Side-chain swaps in a minibinder against a ParB/Sulfiredoxin domain-containing protein

A tryptophan, set between a tyrosine and an isoleucine on one strand, marks the site studied here on a ParB/Sulfiredoxin domain-containing protein from the Parcubacteria group. The binder was a helical miniprotein of 75 residues. All structures and binding effects were predicted by computation, and none was measured.

Target sequence: MRNVKGELKFNSPAQEMHEPDKMVETTRIGGKIYEIDKLRSLAEKLPIRELPLDDVRDAVGEGHVYWIDRNGEPLAPFQIIHDWSVAQHNEDWKDHIDSITRANLDNPIWITKDGFVFDGIHRLTRAVIENKLTIKVKVFEEFPEAALQN

Starting binder: MRMIDLVAPGDFRGLLRRINRRAAGEDQSAAIRVMKEEVDRLAREYQAMLGLSDAQFKELRRELYHAAFDRLFHN

Modelled complex:
Amino acid sequence: MRNVKGELKFNSPAQEMHEPDKMVETTRIGGKIYEIDKLRSLAEKLPIRELPLDDVRDAVGEGHVYWIDRNGEPLAPFQIIHDWSVAQHNEDWKDHIDSITRANLDNPIWITKDGFVFDGIHRLTRAVIENKLTIKVKVFEEFPEAALQN
Amino acid sequence: MRMIDLVAPGDFRGLLRRINRRAAGEDQSAAIRVMKEEVDRLAREYQAMLGLSDAQFKELRRELYHAAFDRLFHN
């Protein structure tokens, strides 16, 4: 495979890559895989709404693992929320702590009607830590089949 | 230069495809476990191919964990 690697490594223009070779960012909800660029395009058409935080808080409740720490170990936002005063100093969690700290709550998170979060777990985590009453959202009324990778 | 820069783009793309295929229908924790297994396999292949030290292998593996996670598990 050295020639294939060299070909891709040396001079393949990004626009010349076929769909099987294209690097695509995805997210996983309900066991289905969605392409982030397609979700973003759909989300651009959605109005920003403001919902009570309690409508979406369960997405970062106990047992919801979304992240890995510095060492690649599973990390749930609830581990950080549960004891923020200690968690914010954990060096293995630093990238997530930084993202939570820098999260811009004016930027709406993307959710389904059922409260699944496509994008914005760090923003939601910050809102919960700060005990916000509401959070800005964009709501997909149905799971967006047009954004499925398959 | 990061250790992940040694990985051919095609090998990394194949890694992502295998993770998604194996983790189809699994919950997030199981999908992360699949990711770690596939990354470990690829990193060991590169260790053997390039003669990486254990320290270099661990750094490559860690970088691959994060690169694959950021591409497939973005939230």

The starting design laid its second and third helices against target residues V65 to E73, and its tail beside target T26. It served as the first lead, and each mutant was built on the current lead and compared with it.

The first mutant combined R to I at position 17 with R to F at position 71. Binder R17 had grazed target P20, while R71 had packed on target M23 and E25 and hydrogen-bonded to the M23 backbone. The predicted effect on binding was neutral, and neither swap was kept. I17 found no steady partner. F71 lay against target M17, M23 and V24, so nonpolar packing may have offset the lost hydrogen bond.

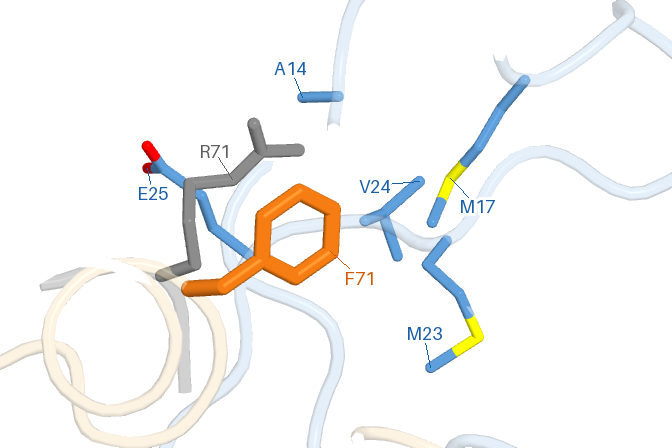
R to F at position 71 near target M17, M23 and V24, with the old side chain gray, the new one orange and target residues blue. Dashes in these pictures mark polar contacts in a single prediction; the text counts only contacts that most of the models share.

K to L at position 36 replaced a second-helix lysine that formed a salt bridge with target E73 and hydrogen-bonded to the backbone of target G72. In this mutant, predicted recognition of the target was far poorer than in the current lead. No reliable binding arrangement emerged. Leucine can supply neither the charge nor the hydrogen bond, which probably explained the loss.

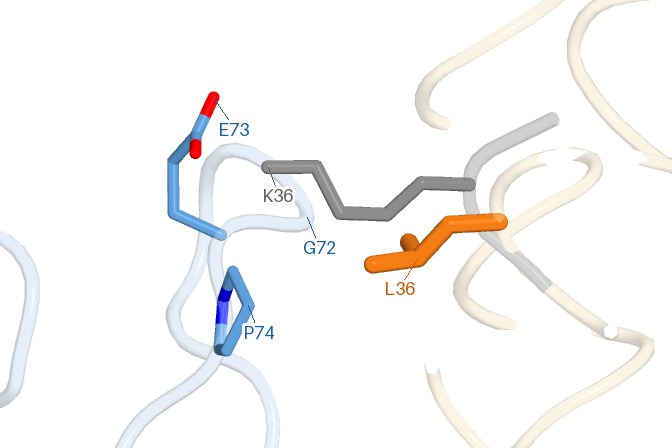
K to L at position 36, with target G72, E73 and P74.

A to K at position 31 changed a second-helix alanine that rested on target R28. The swap strongly disfavored binding in the model. The binder could not be placed with confidence, perhaps because a long, positive side chain both crowded and repelled the arginine.

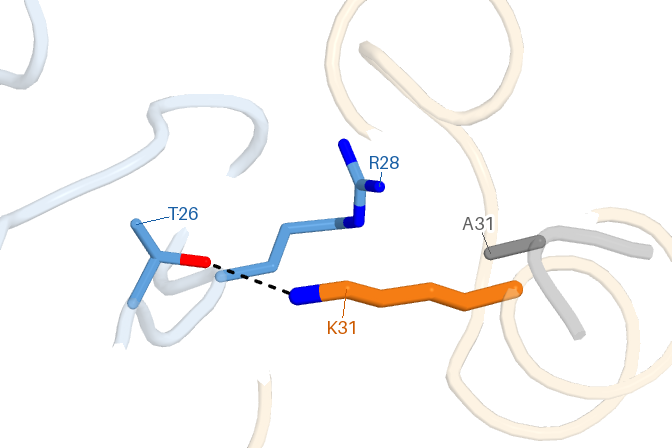
A to K at position 31, with target T26 and R28.

R to F at position 13 altered a first-helix residue that packed on target M23. Predicted binding stayed put, and the lead was retained. The ring settled on target P20 instead, apparently trading one modest contact for another.

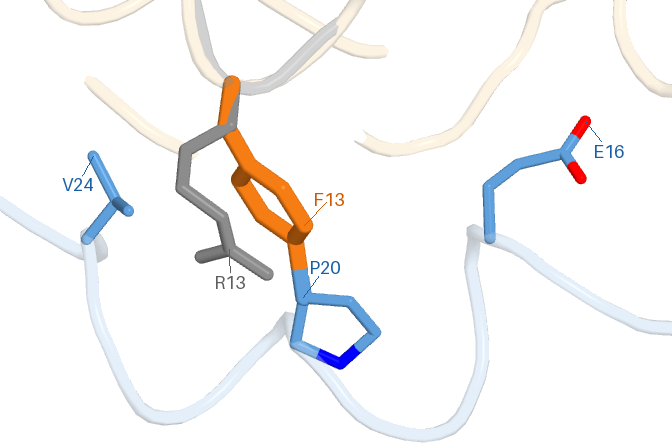
R to F at position 13 near target E16, P20 and V24, with the old binder laid onto the new pose.

Q to E at position 56 concerned a third-helix glutamine with no lasting target contact. With this swap, the complex was expected to be more stable, and the mutant became the current lead. E56 formed a salt bridge with target R2, while binder M1, M3 and P9 gained packing on target F10, L8 and M17, respectively. The charge pair may have helped draw the target's N-terminal segment against the binder.

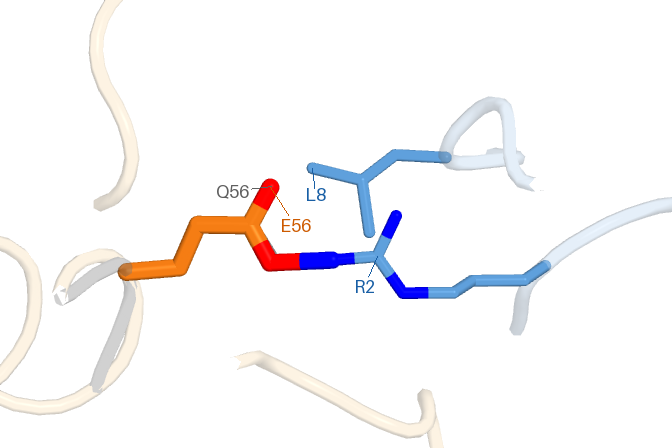
Q to E at position 56 near target R2 and L8, with the old binder laid onto the new pose.

A to I at position 24 enlarged a loop residue that only brushed target R28 and G31. The computed outcome was no change in either direction, and the swap was dropped. Isoleucine touched the same residues just as lightly, suggesting that there was no pocket for it to fill.

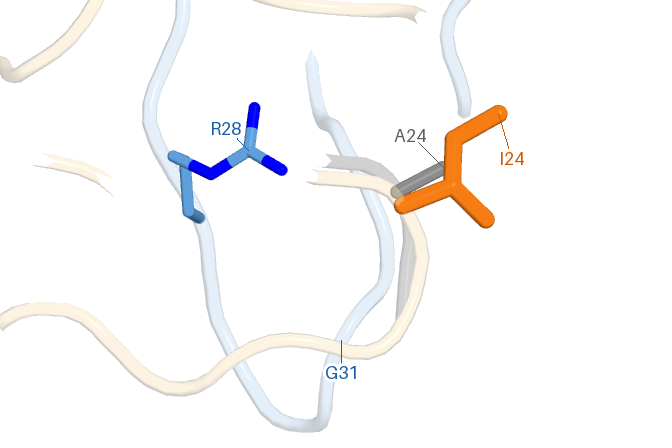
A to I at position 24, with target R28 and G31.

Y to R at position 65 replaced a third-helix tyrosine lying on target G72. Predicted recognition of the target improved, and this mutant took over as the current lead. Arginine kept the packing, hydrogen-bonded to the G72 backbone and formed a salt bridge with target E73. A long, positive hydrogen-bond donor seemed to suit this acidic stretch. The binder also shifted, bringing its S29 and I32 against target V65 and releasing its N-terminal contacts with target L8 and F10.

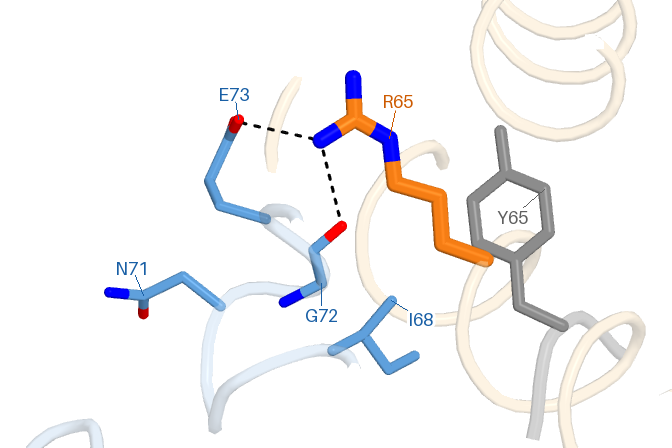
Y to R at position 65, with target I68, N71, G72 and E73.

H to Y at position 66 changed a histidine that packed on target I68 and R70 and hydrogen-bonded to the backbone of target D69 and R70. The swap was predicted to weigh heavily against binding. No dependable complex was obtained. The longer tyrosine probably could not fit where the compact imidazole had met the backbone.

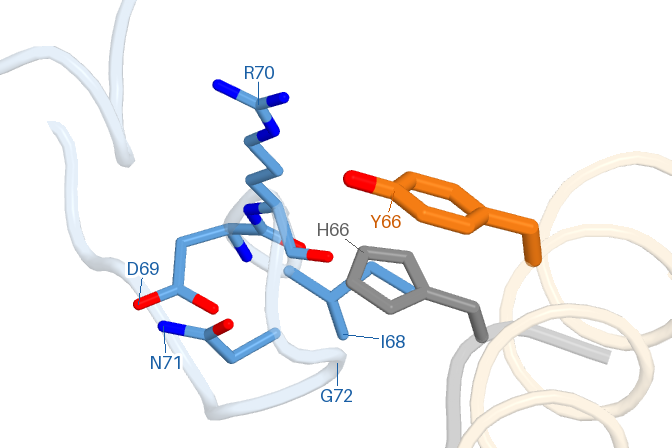
H to Y at position 66, with target residues I68 to G72.

The next mutant paired R to K at position 65 with N to Q at position 75. Binder R65 had engaged target G72 and E73, while the terminal N75 now only skimmed target W67, H96 and H122. Predicted binding went down sharply. K65 kept the salt bridge but moved its hydrogen bond to the target N71 backbone, and Q75 reached target T27, Y66 and I121. The binder shifted, and its S29 and I32 lost contacts with target V65, Y66 and P74. That loosening may have mattered, but neither swap could be singled out.

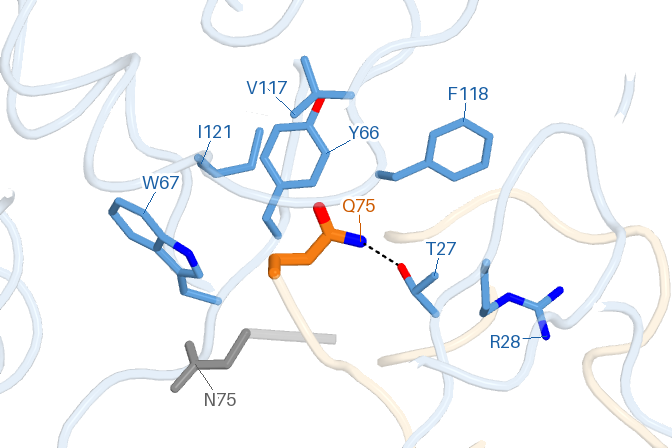
N to Q at position 75, with target residues including T27, Y66, W67 and I121.

L to F at position 72 altered a residue near the end of the third helix, in slight contact with target R28. The modelled complex was about as stable as before, so the lead stood. The pose moved and the F72 backbone hydrogen-bonded to target T26, but the ring itself appeared to add little.

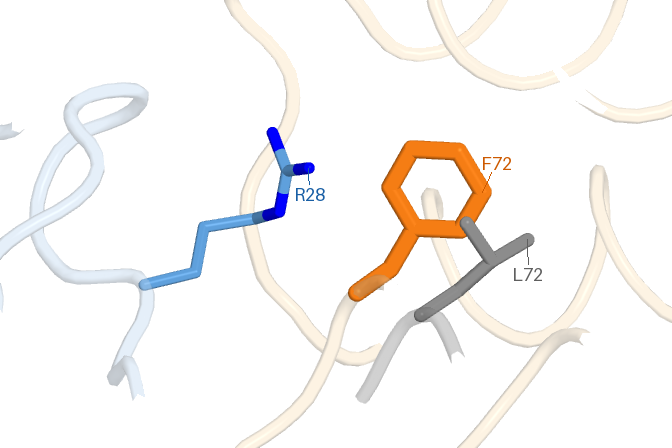
L to F at position 72, with target R28.

L to I at position 6 was combined with R to K at position 65. Binder L6 had lain loosely by target G6 and L8, and R65 had contacted target G72 and E73. The predicted direction for binding was steeply downward. In a shifted pose, I6 packed on target L8, and K65 kept the salt bridge but made no backbone hydrogen bond. Both lysine mutants had fared badly, suggesting that arginine offered more than charge, although lysine was never tried alone.

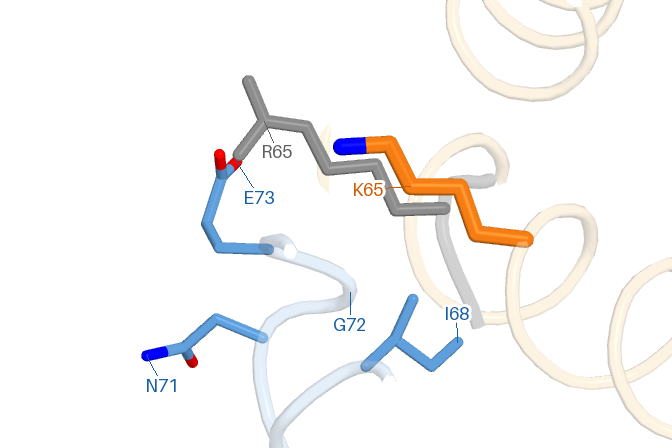
R to K at position 65, with target I68, N71, G72 and E73.

F to Y at position 73 added a hydroxyl to a third-helix ring that was barely in reach of target T27 and R28. Computed recognition was poorer than in the current lead. Y73 packed on target R28, but the binder moved and its H74 lost packing on target D119. The contacts did not clearly explain the decline.

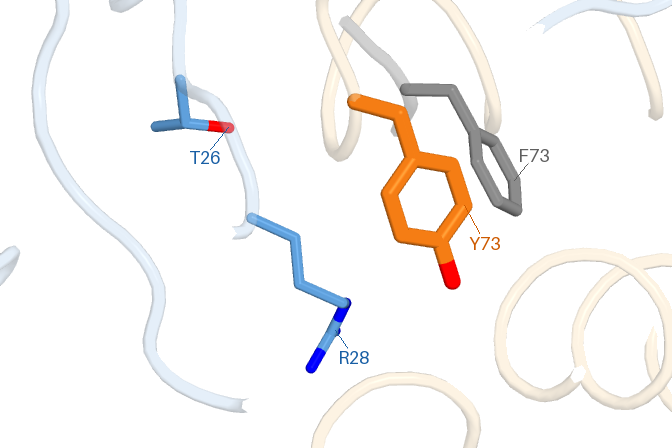
F to Y at position 73, with target T26 and R28.

F to H at position 73 put a smaller, polar ring in place of that same loosely engaged phenylalanine. Its predicted influence on binding was neutral, and it was not adopted. H73 packed on target T26 and I33, while binder H74 lost hydrogen bonds to target T27 and D119. Taken with the tyrosine result, this hinted that polarity was better tolerated here than extra length.

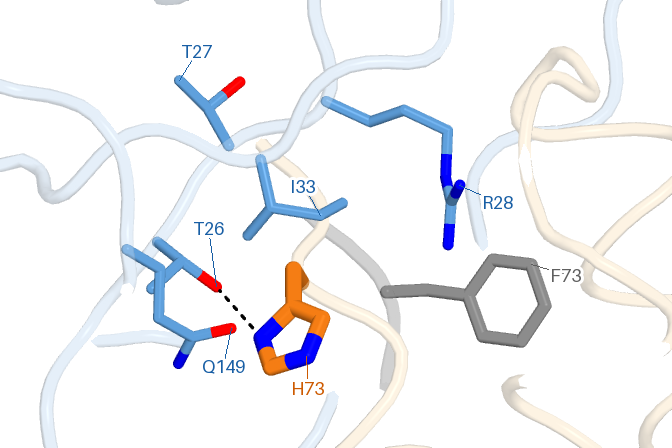
F to H at position 73, with target residues including T26, R28 and I33.

Q to K at position 28 came together with R to Y at position 33, both in the second helix. Binder Q28 had packed on target Y66 and hydrogen-bonded to its backbone, whereas R33 had no steady partner. Predicted binding went up, and the double mutant became the current lead. K28 preserved the glutamine's contacts and also packed on target R28, and Y33 lay on target P74. Aromatic rings stack well on proline, a plausible source of the gain, though the swaps were not separated.

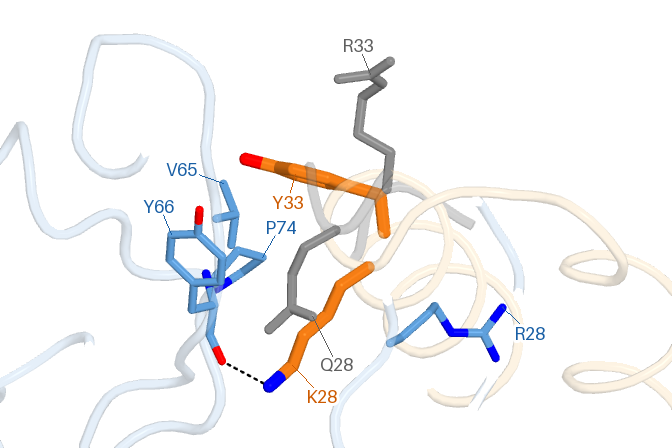
Q to K at position 28 and R to Y at position 33, with target R28, V65, Y66 and P74.

Another mutant joined R to E at position 21 with Y to A at position 33. Binder R21 had made no regular target contact, and Y33 had covered target P74. The resulting complex was expected to be much less stable. Neither new residue held on to the target. Removal of the ring from the proline was the likelier cause, but the charge reversal could also have contributed.

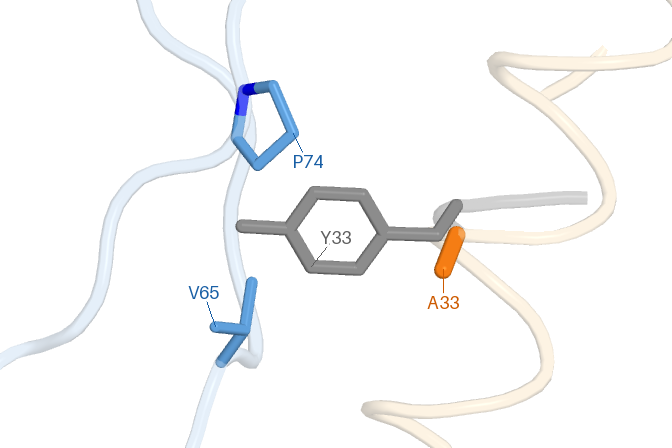
Y to A at position 33, with target V65 and P74.

F to W at position 69 was paired with D to M at position 70. Binder F69 had packed on target W67 and I68, and D70 had grazed target M23. On balance, predicted binding moved neither up nor down, and the lead was unchanged. W69 kept the packing, reached target H96 and hydrogen-bonded to the target Y66 backbone, while M70 only brushed target E25. Binder K28 lost its own bond to that backbone as the pose shifted, possibly cancelling any gain.

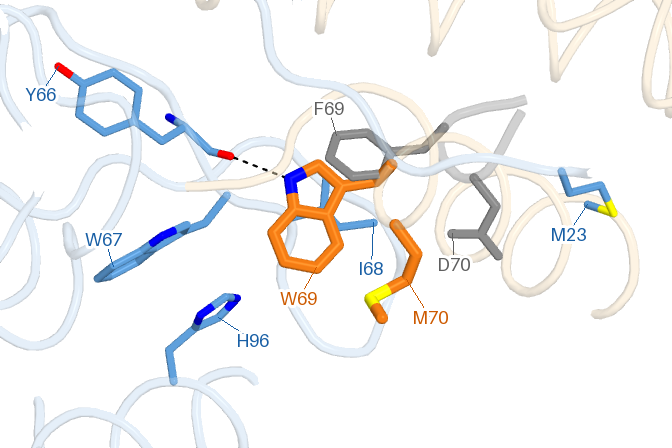
F to W at position 69 and D to M at position 70, with target M23, Y66, W67, I68 and H96.

S to A at position 29 was made alongside I to L at position 32. Binder S29 had hydrogen-bonded to the backbone of target V65, and I32 had packed on target V65, Y66 and P74. Modelled recognition was far poorer than in the current lead. A29 still touched the valine but lacked the hydroxyl for that bond, and L32 no longer reached the proline. The binder also shifted and lost backbone hydrogen bonds to target R28. Either swap, or both, may have unseated the second helix.

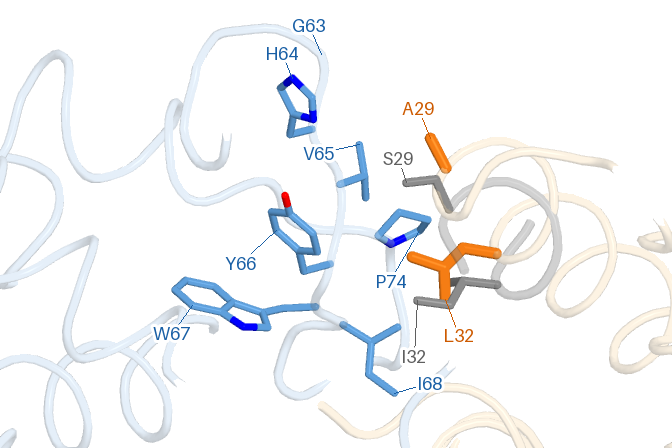
S to A at position 29 and I to L at position 32, with target residues including V65, Y66 and P74.

The best design overall carried Q to K at position 28, R to Y at position 33, Q to E at position 56 and Y to R at position 65. It was predicted to bind far better than the starting design, through a confidently modelled interface.

Final binder: MRMIDLVAPGDFRGLLRRINRRAAGEDKSAAIYVMKEEVDRLAREYQAMLGLSDAEFKELRRELRHAAFDRLFHN

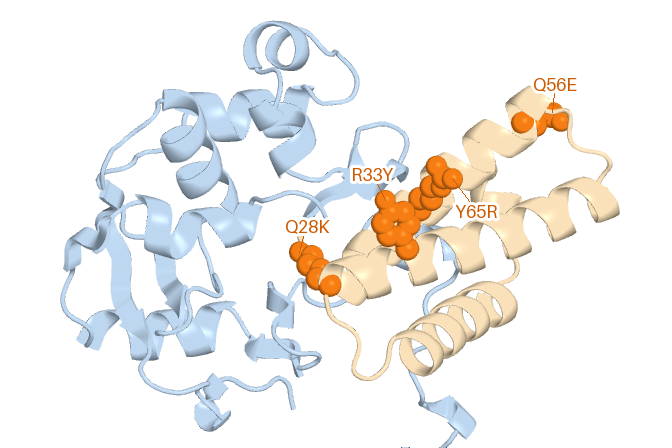
The whole final complex, with the target pale blue, the binder pale orange and side chains that differ from the start as orange spheres.

The predictions favored a binder that gripped target residues V65 to P74 with its second and third helices. On the polar side, they favored lysine at binder position 36 and arginine at 65, both paired with target E73, and histidine at 66 against the backbone of target D69 and R70. They favored an aromatic ring at 69 on target W67 and I68, and a small residue at 31 beside target R28. Evidence from paired swaps also supported lysine at 28 on target Y66, serine at 29 bonded to the target V65 backbone, and isoleucine at 32 with tyrosine at 33 on target P74. Glutamate at 56 was favored when introduced, although its salt bridge was absent from the final model.

The changes to avoid, according to the predictions, were leucine at binder position 36, lysine at 31, tyrosine at 66 or 73, and probably lysine at 65, alanine at 33 and the pairing of alanine at 29 with leucine at 32. Added hydrophobic bulk at peripheral positions such as 13, 24 and 72 brought no predicted benefit.